# Designing a minibinder for a tetratricopeptide repeat protein

The target, a tetratricopeptide repeat protein from the Bacteroidota/Chlorobiota group: MQNTRLEQLKQYLLNEPDDSFLKYAIATEYIKLDQLDEALNYFTELVTTDENYVGTYYHLGKLYEKLSKKDDAEATYKKGLMIARKAGKMHAAAELQQALNSVLGLDYEDD

The starting minibinder: MSEEEEIEELLREMRRLAEEIARELLSNVDQIYAVAVIRAMIRESGIGDPEVRRRARELAESV

Co-folded model of the target and the binder:
Amino acid sequence: MQNTRLEQLKQYLLNEPDDSFLKYAIATEYIKLDQLDEALNYFTELVTTDENYVGTYYHLGKLYEKLSKKDDAEATYKKGLMIARKAGKMHAAAELQQALNSVLGLDYEDD
Amino acid sequence: MSEEEEIEELLREMRRLAEEIARELLSNVDQIYAVAVIRAMIRESGIGDPEVRRRARELAESV
Repeated sequence: MQNTRLEQLKQYLLNEPDDSFLKYAIATEYIKLDQLDEALNYFTELVTTDENYVGTYYHLGKLYEKLSKKDDAEATYKKGLMIARKAGKMHAAAELQQALNSVLGLDYEDD
Repeated sequence: MSEEEEIEELLREMRRLAEEIARELLSNVDQIYAVAVIRAMIRESGIGDPEVRRRARELAESV
């Protein structure tokens, strides 16, 4: 019963309880399994323990969109964009900007 | 090269690869999981030698 990816990641986290990447990996795995409340718990903890972990804001924003909380998604993307730009992570900043534009209805799909 | 030196070199190469991959991981859940497994393997891969295990653990924690 211990062969699922999620169970394995949780075992890794027990050995390294402060590892932001493991918390991030667990949260994204919960999203894949459509267990959104659990994913939210991990991402909100990650915001508290590692505010500068840029990946958190991309996925948390997407999660808020799935929960129909567009105002929370917008605020989350804006915060992540600021942090990514300050850290010089321009690829992540571009992805966060695109996600922000999408939630604001500013995306234009080119067919 | 001794077996211990080959293992230490492999661990360093795996850590470097995992760090490179992790820097680009926003939306690929399968890659995120793969990197987590690689990091855990590095952390647990000391070969009976306390010094090799210590170095492997330090390498895994620096990612």

The site spans target helices and loops, mixing aromatic residues such as Tyr12, Phe21 and Tyr24 with charged ones such as Arg5, Glu16 and Asp19. Every structure and verdict here comes from computation, and no affinity was measured. Each round modifies the best design so far, initially the starting binder, which has no reliably modelled position on the target.

## Round 1: leucine 25 to glycine, aspartate 30 to glutamine, alanine 40 to valine

Problem: Binder Leu25, in a loop, and Asp30 and Ala40, in helix 2, have no assignable contacts yet. What do these substitutions do?

Solution: The variant is predicted to bind more weakly and is dropped. It remains unplaced, so contacts offer no explanation.

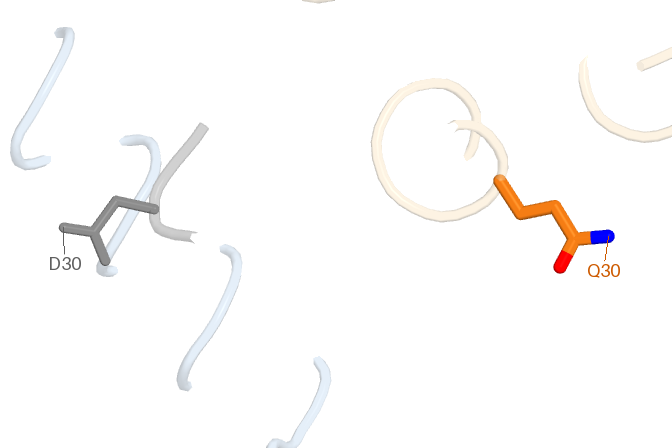
Aspartate 30 to glutamine, with old side chains gray, new ones orange and target residues blue wherever any are near enough to draw. Dashes in these pictures mark polar contacts in a single prediction; the description keeps to bonds found in a majority of the models.

## Round 2: tyrosine 33 to histidine, alanine 40 to leucine, arginine 43 to asparagine

Problem: These helix 2 residues also lack known partners. How does this combination fare?

Solution: It is inferior by the score and is set aside. There is still no dependable pose to interpret.

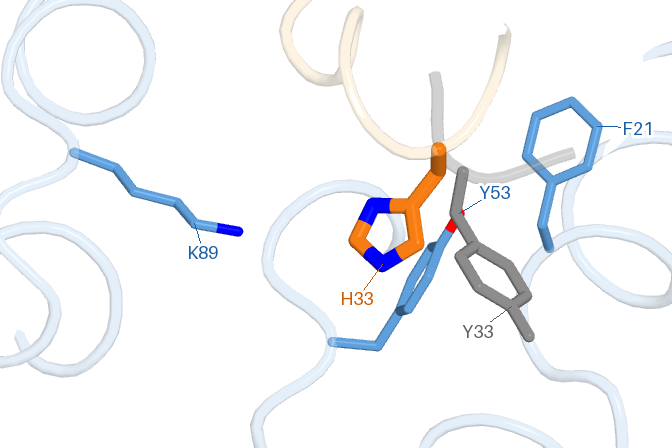
Tyrosine 33 to histidine, with target Phe21, Tyr53 and Lys89.

## Round 3: tyrosine 33 to aspartate

Problem: What if the ring of binder Tyr33, its partners still unknown, becomes a short acid?

Solution: This is a predicted loss, unexplained because the binder stays unplaced. Tyrosine remains.

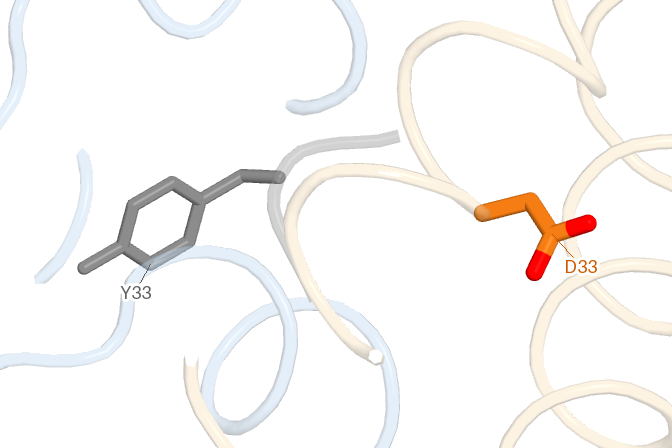
Tyrosine 33 to aspartate.

## Round 4: glutamate 44 to glutamine

Problem: Binder Glu44, in helix 2, has no established contacts. Does removing its charge matter?

Solution: The variant is predicted to bind more tightly and becomes the best design so far. It now docks convincingly, with Gln44 packing against target Tyr12, Asn15 and Glu16 and hydrogen bonding to Asn15, Glu16 and the Tyr12 backbone. Glutamate was probably repelled by Glu16, whereas a neutral amide can donate hydrogen bonds.

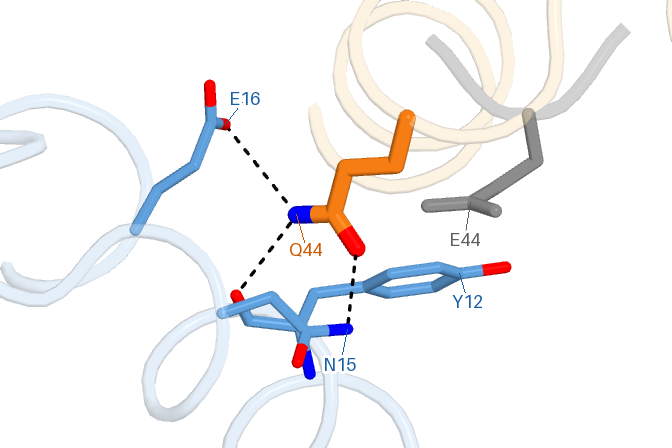
Glutamate 44 to glutamine, with target Tyr12, Asn15 and Glu16.

## Round 5: arginine 43 to glutamate

Problem: Binder Arg43 rests against target Glu16 and forms salt bridges with it and Asp19. What follows from reversing its charge?

Solution: The substitution is predicted to be harmful, so arginine stays. The pose becomes uncertain, probably because attraction to this acidic loop turns into repulsion.

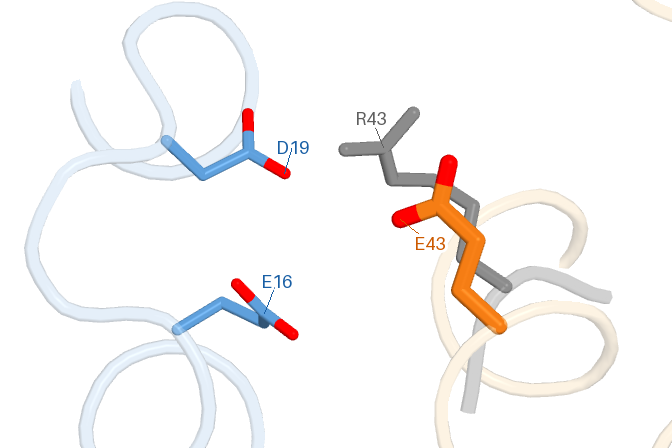
Arginine 43 to glutamate, with target Glu16 and Asp19.

## Round 6: arginine 12 to glutamate, tyrosine 33 to phenylalanine, arginine 55 to methionine

Problem: Binder Tyr33 lies against target Arg5 and Leu9 and hydrogen bonds to Gln8. Binder Arg12 (helix 1) and Arg55 (helix 3) make no lasting contact. How does the trio compare?

Solution: It is superior by the score, and all three substitutions carry forward. Phe33 keeps the packing without the hydrogen bond, while Glu12 and Met55 stay off the interface. Binder Leu26 gains target Phe21, the Ala22 backbone bonds to target Tyr53, and Val37 shifts from target Gln8 to Tyr12. The ring may matter more than its hydroxyl, but no single substitution can be credited.

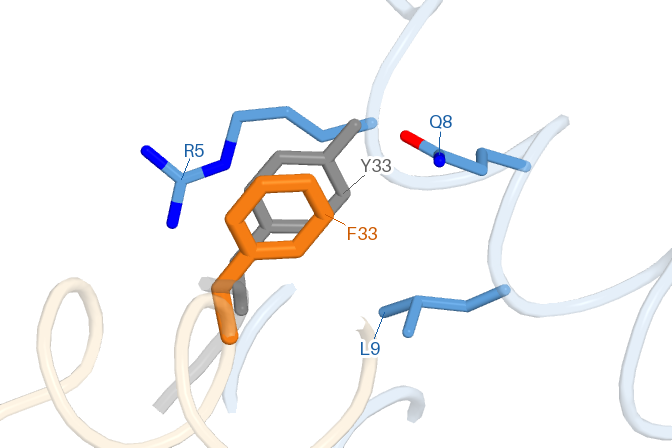
Tyrosine 33 to phenylalanine, with target Arg5, Gln8 and Leu9.

## Round 7: leucine 26 to tyrosine, alanine 40 to glycine

Problem: Binder Leu26, in a loop, touches target Phe21, and its backbone bonds to Tyr24 and His59. Binder Ala40 sits against target Tyr12. What happens when one grows and the other shrinks?

Solution: The variant is expected to be a weaker binder and is discarded. Tyr26 retains only the His59 bond, Gly40 merely grazes target Tyr12, and Gln44 loses its bond to that residue's backbone. Either substitution could have loosened the fit.

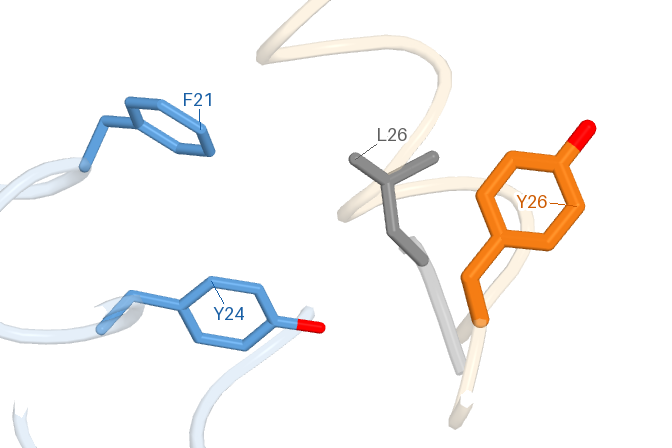
Leucine 26 to tyrosine, with target Phe21 and Tyr24.

## Round 8: isoleucine 21 to leucine, valine 29 to proline

Problem: Binder Ile21, in helix 1, is off the interface, while Val29 begins helix 2 against target Thr28 and Lys32. What do leucine and proline bring?

Solution: They bring a large predicted gain, and both are kept. Pro29 leaves Thr28, stays against Lys32 and accepts a backbone hydrogen bond from target Arg5; binder Val37 leaves target Tyr12. Proline often suits a helix start and may steady this one, though Leu21, still away from the target, could contribute internally.

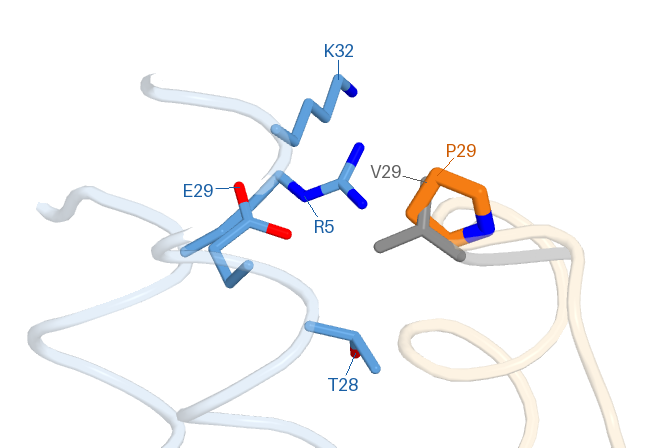
Valine 29 to proline, with target Arg5, Thr28, Glu29 and Lys32.

## Round 9: isoleucine 38 to leucine

Problem: Binder Ile38, in helix 2, has no regular target partner. Does its isomer behave differently?

Solution: The result is a predicted loss, so isoleucine stays. Leu38 has no partner either, and binder Val37 even regains target Tyr12, so contacts do not account for it.

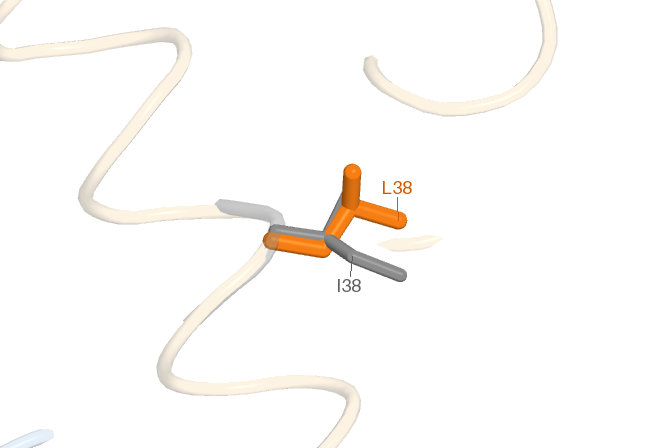
Isoleucine 38 to leucine.

## Round 10: isoleucine 38 to leucine, glycine 48 to lysine, arginine 53 to glutamate

Problem: Like Ile38, binder Gly48 (a loop) and Arg53 (helix 3) lie off the interface. What if all three change?

Solution: The variant is predicted to bind much more weakly and is dropped. The new residues stay clear of the target. Binder Ala60 and Val63 reach target Phe21, while Ala22 loses Phe21 and Tyr53 and Arg23 loses target Lys89, suggesting that the helices have shifted.

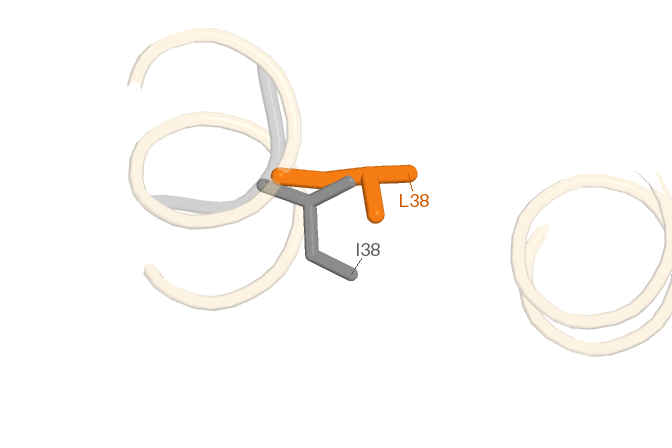
Isoleucine 38 to leucine within the triple variant.

## Round 11: glutamate 6 to arginine

Problem: Binder Glu6, in helix 1, makes no persistent target contact. Does its charge count?

Solution: The reversal is predicted to be harmless but offers no clear gain, so it is not adopted. Arg6 likewise finds no partner, probably facing solvent.

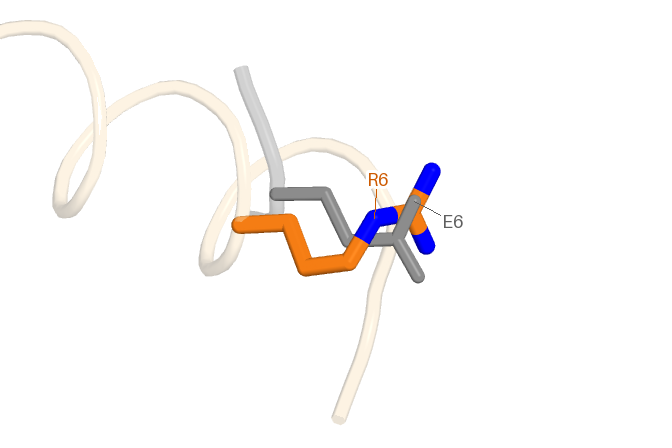
Glutamate 6 to arginine.

## Round 12: asparagine 28 to aspartate, glutamine 31 to proline, isoleucine 38 to leucine

Problem: Binder Asn28 precedes helix 2, which holds Gln31 and Ile38, and none steadily touches the target. How do these replacements fare?

Solution: They are far inferior by the score and are discarded. The binder can no longer be placed reliably. Distortion near the helix start is plausible, but this round cannot separate the causes.

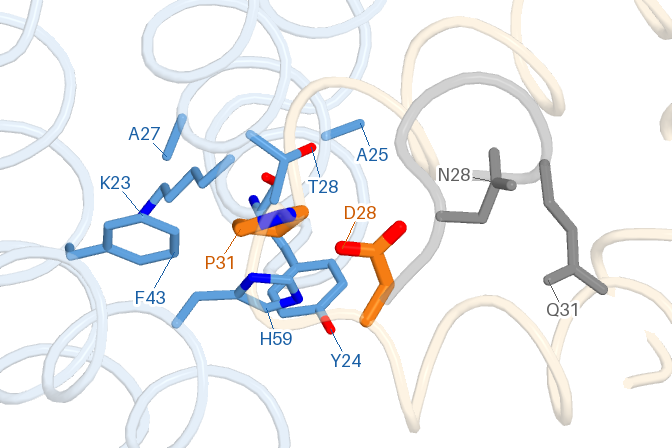
Asparagine 28 to aspartate and glutamine 31 to proline, overlaid on the earlier pose with target Lys23, Tyr24, Ala25, Ala27, Thr28, Phe43 and His59.

## Round 13: glycine 48 to lysine, arginine 53 to glutamate

Problem: Neither binder residue engages the target. What does this pair do with Ile38 intact?

Solution: The pair is enough for a large predicted loss and is rejected. Both positions remain off the interface, yet binder Ala22, Leu26 and Pro29 lose their links to target Tyr53, Phe21 and Arg5, respectively. The loop may need glycine's flexibility, or the fold may need Arg53.

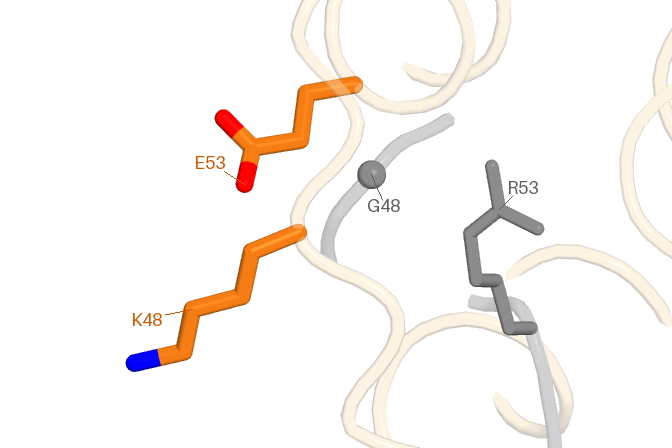
Glycine 48 to lysine and arginine 53 to glutamate.

## Round 14: isoleucine 32 to glutamine, alanine 40 to lysine, methionine 41 to serine

Problem: In helix 2, binder Ile32 nestles among target Phe21, Tyr24, Ala25 and Thr28. Ala40 meets target Tyr12, which Met41 only brushes. What do polar side chains do here?

Solution: The variant is expected to be a much weaker binder and is dropped. No trustworthy pose survives. Burying polar groups against these largely nonpolar surfaces is probably costly, though each substitution's share is unknown.

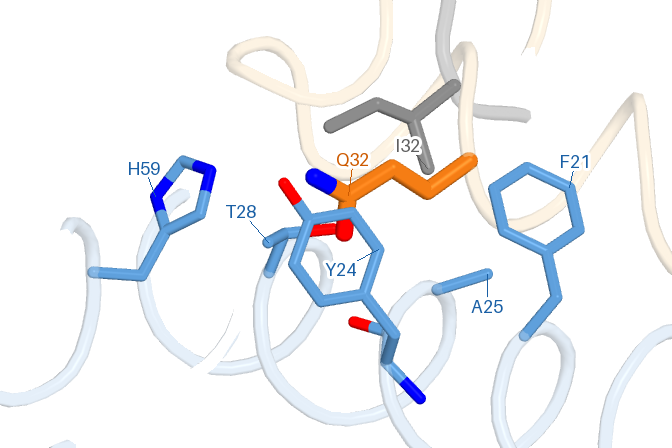
Isoleucine 32 to glutamine, overlaid on the earlier pose with target Phe21, Tyr24, Ala25, Thr28 and His59.

## Round 15: isoleucine 7 to glycine, isoleucine 38 to leucine

Problem: Binder Ile7, in helix 1, is off the interface, as is Ile38. What does changing both do?

Solution: This is a large predicted loss, and neither is kept. Neither new residue reaches the target, though binder Val37 and Met41 gain contact with target Tyr12. Since Leu38 alone cost less, glycine probably adds harm by destabilizing helix 1.

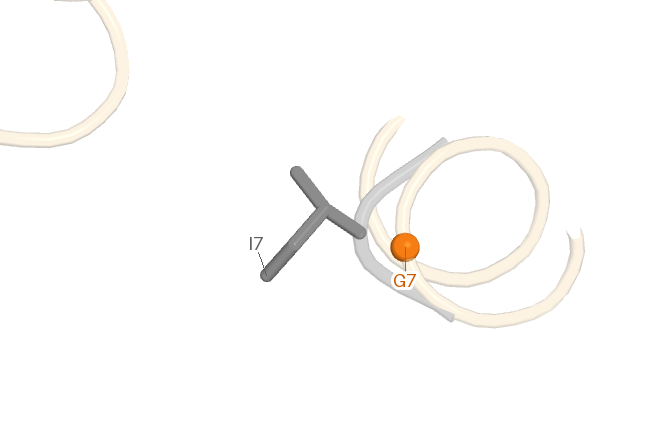
Isoleucine 7 to glycine.

## Round 16: glutamine 31 to proline

Problem: Binder Gln31 has no steady target partner. What does proline do here by itself?

Solution: It is predicted to be very harmful, so glutamine stays. The pose becomes unreliable, so this substitution could explain round 12. Proline lacks a backbone hydrogen and may distort helix 2 beside Ile32.

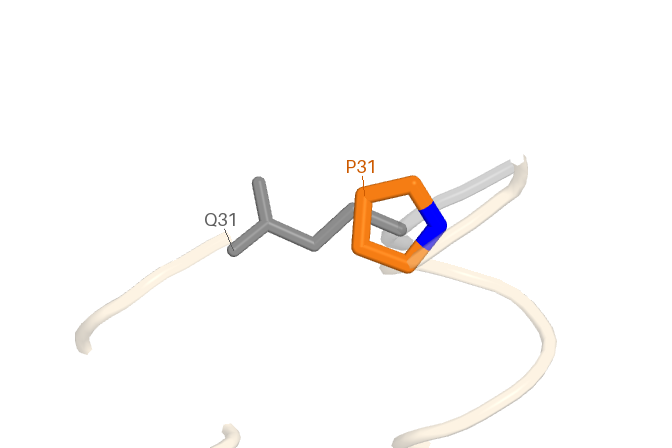
Glutamine 31 to proline.

## What this target wants

The best design overall comes from round 8 and combines the substitutions of rounds 4, 6 and 8. It has a confidently modelled interface and is predicted to bind far more tightly than the start.

Its sequence: MSEEEEIEELLEEMRRLAEELARELLSNPDQIFAVAVIRAMIRQSGIGDPEVRRMARELAESV

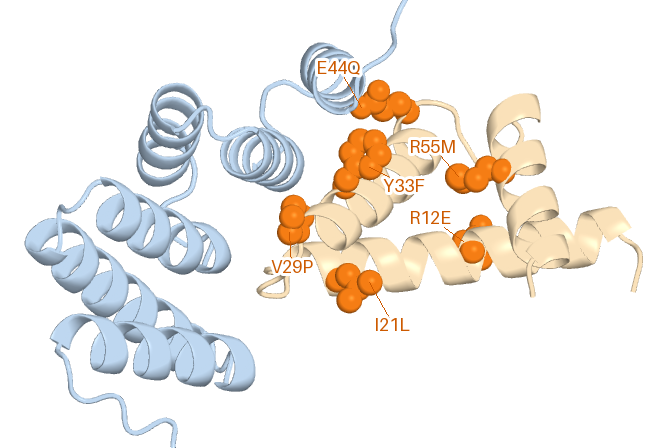
The final complex, with the target pale blue, the binder pale orange and side chains that differ from the start as orange spheres.

The predictions favor a nonpolar binder face: Leu26, Ile32, Val35 and Ala36 around target Phe21, Leu25 against Tyr58 and Ala92, Phe33 against Arg5 and Leu9, and Ala40 against Tyr12. Polar contacts flank it. Binder Arg39 and Arg43 supply positive charge to the acidic loop bearing target Glu16 and Asp19, with a neutral amide at position 44. At the other end, Pro29 starts the helix and Asp30 pairs with target Arg5 and Lys32. Many of these positions were never varied alone.

The predictions argue against acids at binder positions 43 and 44, proline at 31, and polar replacements across the nonpolar face. They also favor leaving Ile7, Ile38 and the Gly48 and Arg53 pair in place, probably because these support the fold that presents the interface.